# Designing a minibinder against an IS200/IS605 family transposase

The surface covered by the binder was mostly β-sheet, together with nearby loops and part of a helix, on an IS200/IS605 family transposase from Chloroflexota. The 77-residue binder paired a strand with each of two target strands and laid its helices alongside.

Target sequence: MPFWRNYYHIVWATKNREPFITPTIEPRLFAYIVRKSAELGAYVYAIDGWTEHTHAVAAIPPHVAVSHWVKTIKGASSHDLNQQGLPSHFAWQRGYGVLTLGQR

Starting binder: GLHLNLTMVMVDDDALEEAKKIKKRYLKFEKEVVGEGKAKNIEEAIKLGDKFMKELALLHDFSLFDIVALQISEPEN

This is the structural model for those sequences.
């Protein structure tokens, strides 16, 4: 059985593009995402963004669904920031509909 | 060979028109990388994917989406 290499470029945004990601909180947020990803077996090659969105490049093992990885790090990071008041109302944008492309 | 996939999780039906625009851009990108062989290996495909996703983030309102994820994969040797 072949061993798959799965790489993802993933972008997600703050709720309503609020500019929550300040230079003060950015290093904490990115470090938290990298550490939390490692707990799920994912390796983050790169993470950057702007005040209202985050872009990550990660290798995610085949047994971890990308949707699970993203929802876990979004939930955990917002909780961590809220607990520290950075800010207490930090929120990521949430969605409900799914569209998948690339049936090759 | 290389396998590409794009997943968009929309906030609601308001995102549909933006998703259609992203779909058009993605299908062109997929054709270039896979169909026309623009990437010689997975490392090059990852670099092209990074550029593509950053361009999408500049051109589109990503607050309309929970997740926009580009998957690039291949079987290991």
């Amino acid at each position: 059985m072949p061993f798959w290499r799965n790489y993802y470029h993933i972008v997600w945004a703050t709720k309503n593009r609020e500019p929550f990601i300040t230079p003060t909180i950015e290093p904490r947020l990115f470090a938290y995402i990298v550490r939390k990803s490692a707990e799920l077996g994912a390796y983050v090659y790169a993470i950057d963004g702007w005040t209202e969105h985050t872009h990550a490049v990660a290798a995610i093992p085949p047994h971890v669904a990308v949707s699970h990885w993203v929802k876990t790090i979004k939930g955990a990071s917002s909780h961590d920031l809220n607990q520290q008041g950075l800010p207490s109302h930090f929120a990521w944008q949430r969605g409900y509909g799914v569209l998948t492309l690339g049936q090759r | 060979g290389l396998h590409l996939n794009l997943t968009m999780v929309m906030v609601d039906d308001d995102a549909l028109e933006e998703a259609k625009k992203i779909k058009k851009r993605y299908l062109k990108f997929e054709k270039e990388v896979v169909g026309e062989g623009k990437a010689k290996n997975i490392e090059e495909a990852i670099k092209l994917g990074d550029k593509f996703m950053k361009e999408l983030a500049l051109l589109h309102d990503f607050s309309l989406f929970d997740i926009v994820a580009l998957q690039i994969s291949e079987p290991e040797n």

All structures and effects described here came from computational prediction, not from measurement. Each variant was built on the best design so far, called the reference, and compared with it. Replacements always refer to the binder.

## 1. F62Y/E74L

The model suggested that F62Y/E74L left recognition of the target about the same. In a binder loop, Y62 rested against target V11 as phenylalanine had. In the second strand, L74 gave up a salt bridge to target R5 but packed against it and kept the backbone pairing. The salt bridge therefore appeared dispensable, at least in this combination.

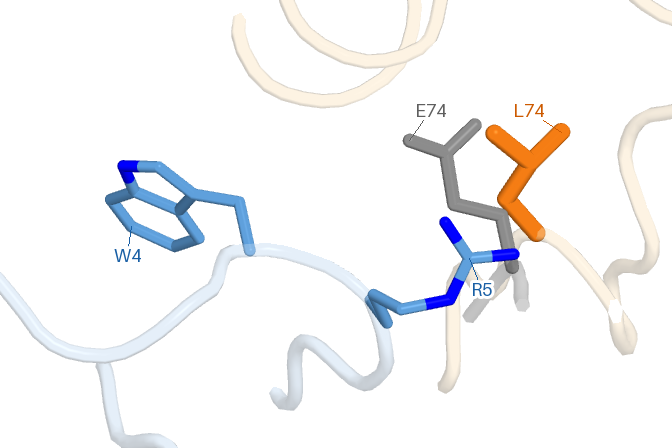
E74L beside target W4 and R5, with the old side chain gray, the new one orange and target residues blue. Only one of the repeated predictions is pictured each time, with dashes for its possible hydrogen bonds; a bond that most other predictions lack is treated as absent in the text.

## 2. Q71P

Q71P was classed as strongly reducing predicted affinity. Q71, in the second strand, had packed and hydrogen-bonded with target Y8; with proline, no reliable complex was found. Proline lacks an amide hydrogen and restricts the backbone, so it probably distorted a strand whose flanking residues paired with target Y7 and H9.

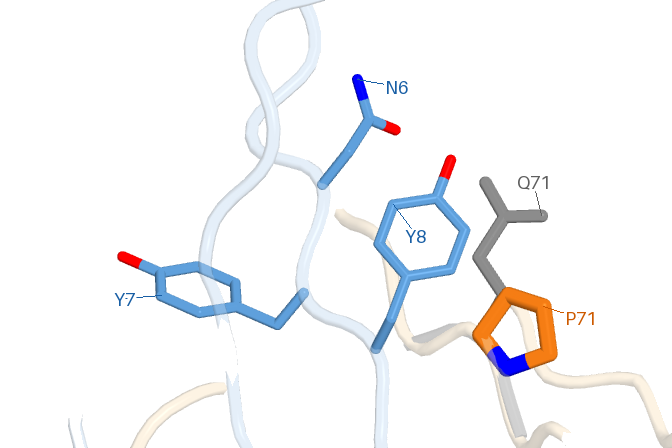
Q71P with target N6, Y7 and Y8.

## 3. H3T/Y26I

The H3T/Y26I variant was predicted to engage the target about as strongly as the reference. H3, in the first strand, had touched target W4, and Y26, in the first helix, had lain against target L101 and G102. Neither smaller side chain kept a consistent contact, suggesting that these rings contributed little.

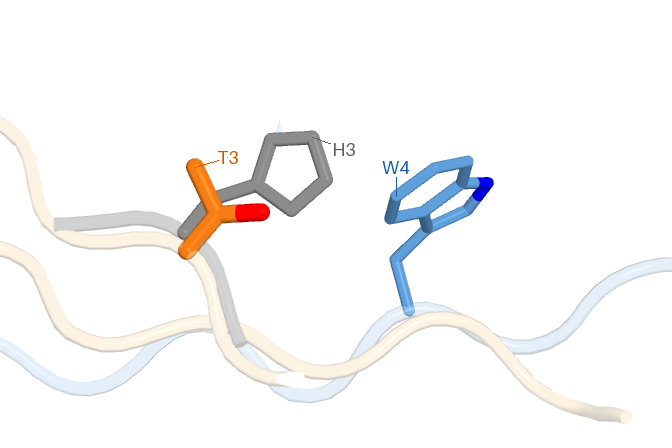
H3T next to target W4.

## 4. V11L

Modelling indicated that V11L hindered recognition. Binder V11, in the loop after the first strand, had packed against target Q93, and leucine reached R94 as well. The extra contact brought no benefit, perhaps because the longer side chain fitted poorly against this target loop.

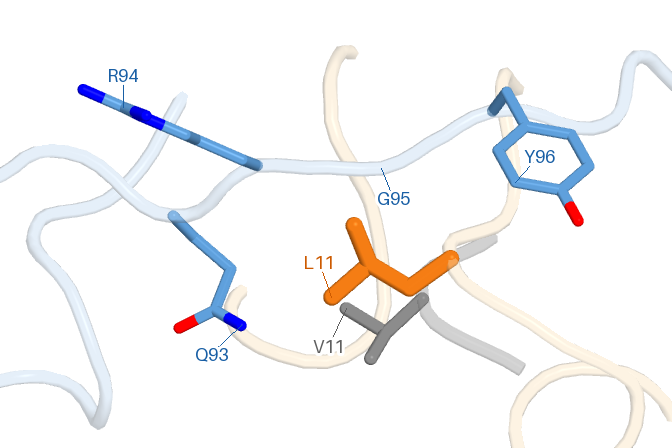
V11L beside target Q93, R94, G95 and Y96.

## 5. D66N/I67M

D66N/I67M fell into the affinity-reducing class in the prediction. At the start of the second strand, D66 had formed a salt bridge with target K74. Neutral N66 kept a hydrogen bond there and added others to target A13 and Q93, while M67 touched target I10 in addition to V70. Losing the charge pair was a plausible cause, although methionine could also have been responsible.

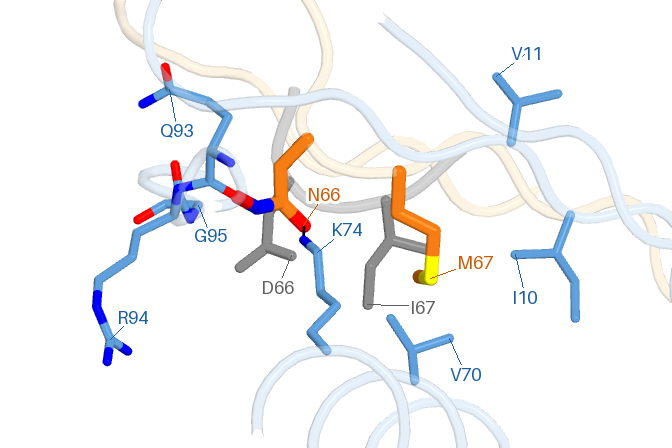
D66N/I67M among target I10, V11, V70, K74 and Q93–G95.

## 6. D66N/L70E

The D66N/L70E variant was expected to bind far more weakly than the reference, and the model could not place it with confidence. Besides again removing the charge opposite target K74, it put a carboxylate where L70, in the second strand, had packed against target H9. Burying that charge may have been costly, but L70E was not tested alone.

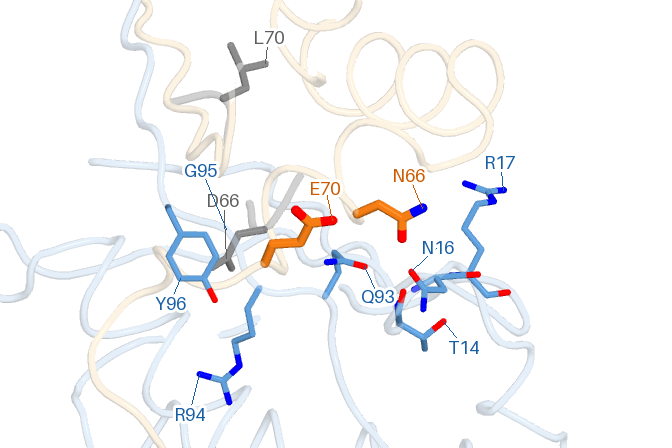
D66N/L70E laid onto the earlier design's pose, with target T14, N16, R17 and Q93–Y96.

## 7. T7S/I42L

The model suggested that T7S/I42L impaired recognition. T7, in the first strand, had brushed target V98–T100, whereas serine made no lasting contact. I42, in the second helix, had packed against target R5 and Y7, whereas leucine only grazed target L101. Binder M10 also lost its backbone bonds to target Y96 and G97, so loosened strand pairing may have contributed, through either replacement.

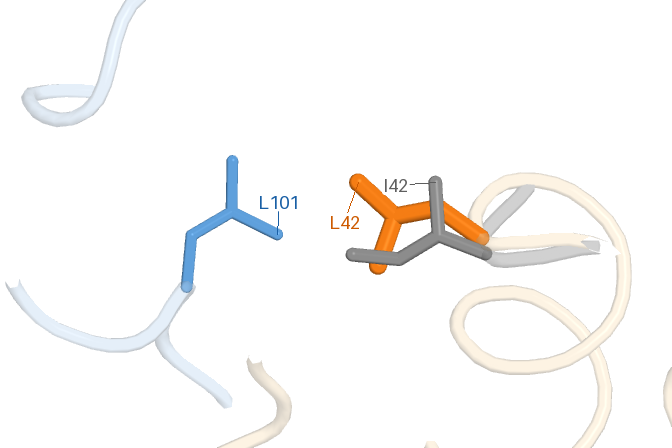
I42L near target L101, with the old binder laid onto the new pose.

## 8. D50P

D50P was classed as greatly lowering computed affinity. D50, in the second helix, had lightly touched target H9, H55 and V57, and proline packed against H9. That contact did not explain the loss; more likely, proline disturbed the helix by removing one of its backbone hydrogen bonds.

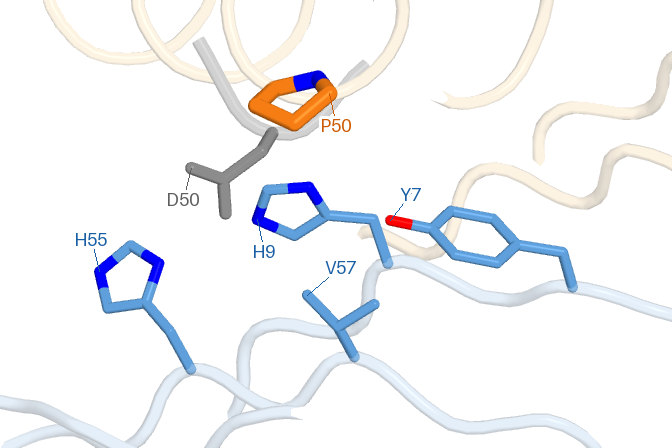
D50P facing target Y7, H9, H55 and V57.

## 9. L70Y

The L70Y variant matched the reference in predicted binding. Tyrosine preserved both the backbone pairing and the packing with target H9. This strand position evidently had room for a large, uncharged ring but gained nothing from it.

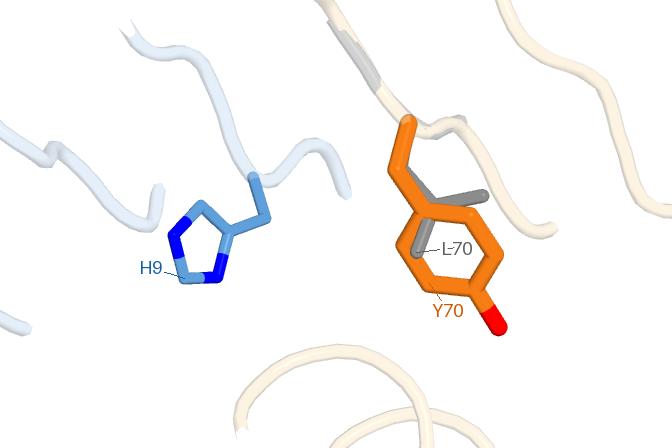
L70Y against target H9.

## 10. T7I

The model indicated that T7I enhanced recognition, and this variant became the reference. The faint contacts of position 7 shifted from target V98–T100 to Y8 and V66, while binder M8 and V9 lost some packing. The contacts did not account for the gain. Isoleucine keeps threonine's strand-favoring β-branch and is more hydrophobic, which may have suited these largely nonpolar surroundings.

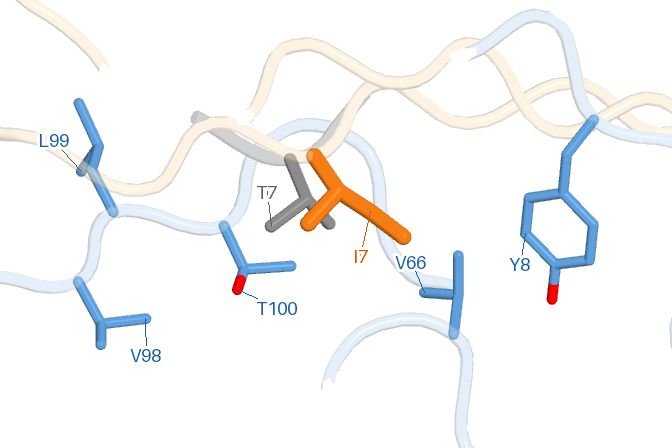
T7I with target Y8, V66, V98, L99 and T100.

## 11. F65T

F65T was predicted to be affinity-reducing. F65, in the loop before the second strand, had only skimmed target Q93, and threonine made no stable contact. Neighboring binder D66 lost a hydrogen bond to target K74, so the ring may have helped indirectly by holding the loop in shape.

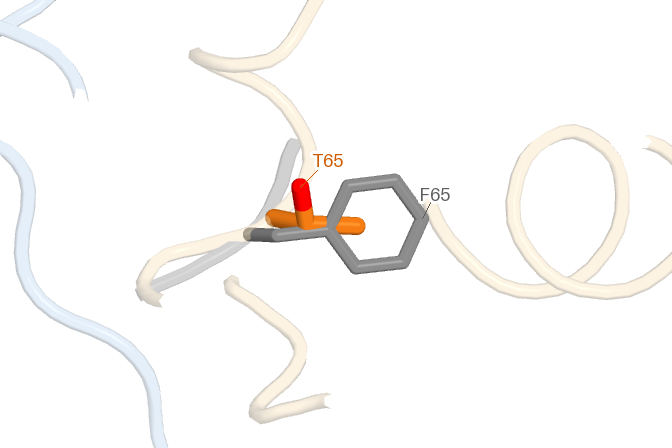
F65T, with no target residue close enough to be drawn.

## 12. D50E/E76S

The D50E/E76S variant was computed to engage the target about as well as the reference. In the reference, D50 packed against target H9 and hydrogen-bonded to H55; glutamate kept the packing but exchanged that bond for one to H9. Near the binder's C-terminus, S76 lost glutamate's packing on target F3 and R5 but retained the backbone pairing with F3.

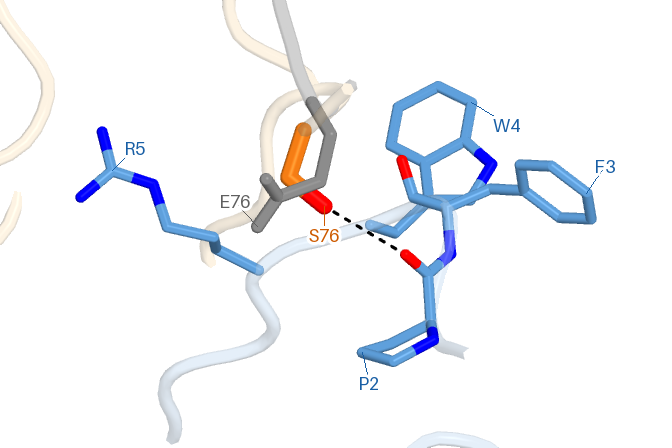
E76S alongside target P2, F3, W4 and R5.

## 13. S63A/I67K

Modelling suggested that S63A/I67K severely hindered recognition, with no dependable binding arrangement emerging. Loop residue S63 had lain against target N16 and R17, and strand residue I67 against target V70. A lysine beside that nonpolar residue, and near positively charged target K74, was the likelier problem, though the replacements were not separated.

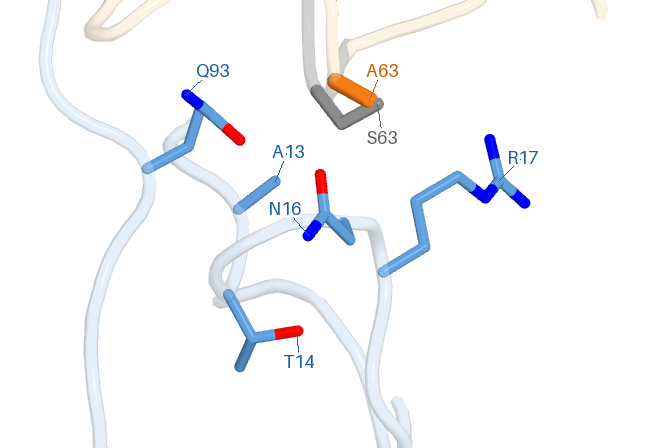
S63A laid onto the earlier design's pose, with target A13, T14, N16, R17 and Q93.

## 14. D50L/Q71K

D50L/Q71K was classed as enhancing predicted affinity and was carried forward as the reference. L50 gave up the hydrogen bond to target H55 but still packed against H9, while K71 lay along target N6 as well as Y8. The binder's first strand gained contacts with target L99 and L101, although binder K54 lost its salt bridge to target D48. Leucine may have been easier to bury than aspartate, and lysine's long chain may have packed better, but neither could be credited alone.

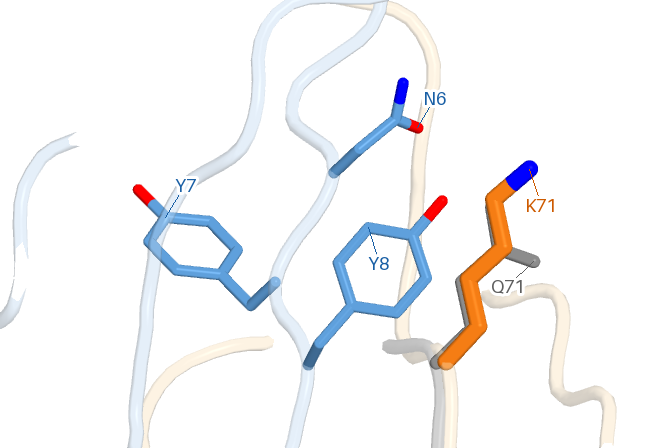
Q71K beside target N6, Y7 and Y8.

## 15. V11A/A57Y

The V11A/A57Y variant was predicted to bind more strongly than the reference and took its place. Binder A11 kept the contact with target Q93. In the second helix, A57 had scarcely reached target H53, whereas tyrosine packed against target V11 and H53 and hydrogen-bonded to R17, E52 and H53. A ring with a polar tip seemed well suited to this mixed patch, though the smaller residue at position 11 may also have helped.

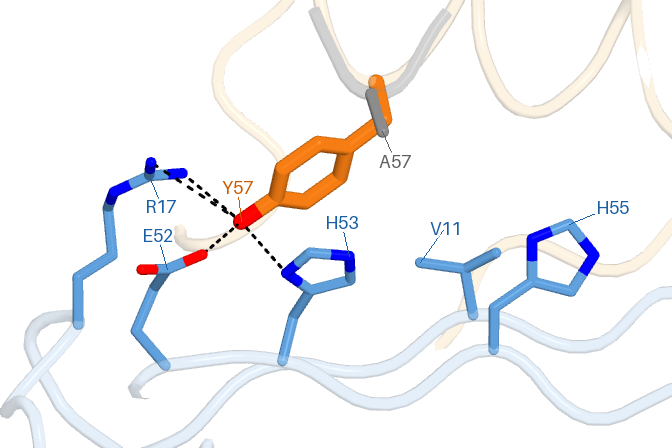
A57Y among target V11, R17, E52, H53 and H55.

## 16. F62H

The model suggested that F62H had little effect on recognition. Histidine packed against target V11, as phenylalanine and tyrosine had, so this loop position seemed to accept rings of differing polarity.

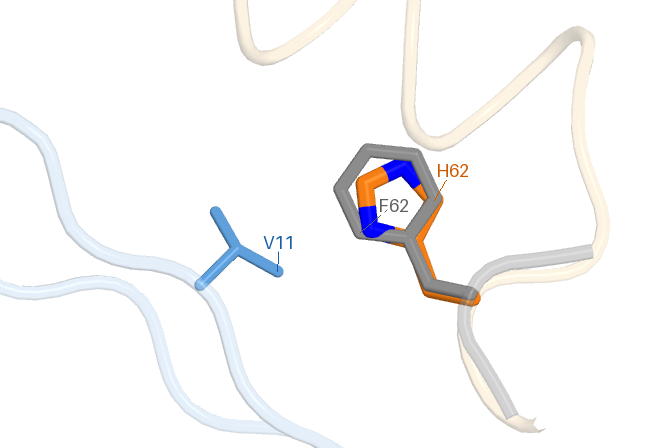
F62H against target V11.

## 17. D13E/E76S

D13E/E76S was classed as lowering predicted affinity. D13, in the first helix, had made no regular contact, and glutamate reached target Y96. S76 again lost the packing on target F3 and R5 while keeping its backbone pairing. Since E76S had been tolerated in variant 12, suspicion fell on D13E, but the background differed and the contacts offered no clear explanation.

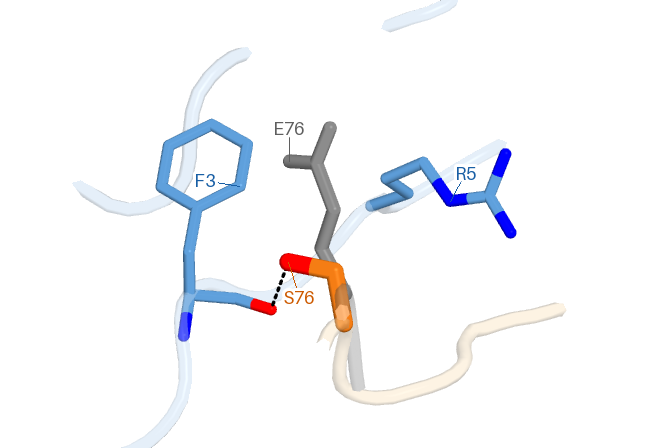
E76S near target F3 and R5.

## The final design

The best design was variant 15, carrying T7I/V11A/D50L/A57Y/Q71K. It was predicted to bind far better than the starting design, with a confidently modelled interface.

Final binder: GLHLNLIMVMADDDALEEAKKIKKRYLKFEKEVVGEGKAKNIEEAIKLGLKFMKELYLLHDFSLFDIVALKISEPEN

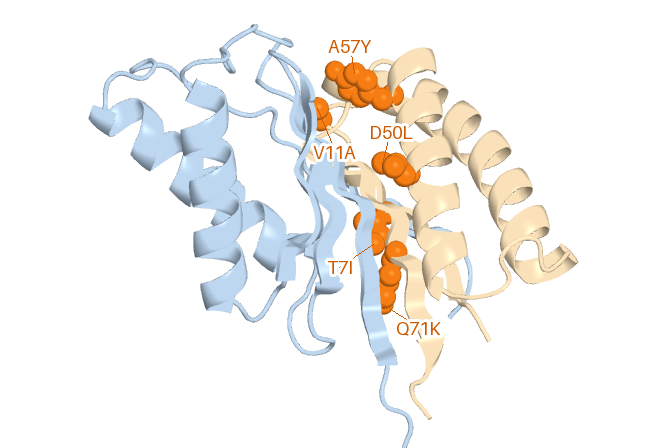
The final complex, with the target pale blue, the binder pale orange and side chains that differ from the start as orange spheres.

## What the target wants from a binder

The predictions favored preserving two runs of backbone pairing: binder positions 4, 6, 8 and 10 along target Y96–Q103, and the even positions from 68 to 76 along target F3–V11.

Among binder side chains, they favored isoleucine at 7, the only gain traced to a single replacement. Leucine at 50 with lysine at 71 was also preferred, as was tyrosine at 57, facing target R17, E52 and H53, with alanine at 11. The better designs retained F65, an aspartate at 66 opposite target K74, isoleucine at 67 against target V70 and an uncharged residue at 70 over target H9. Position 62 accepted each ring tried, and positions 3, 26 and 74 appeared permissive.

The predictions argued most strongly against proline at 50 or 71 and against combinations that put a charge at 67 or 70. They also disfavored leucine at 11, threonine at 65 and the pairs T7S/I42L, D66N/I67M and D13E/E76S. Added contacts alone did not guarantee better predicted binding.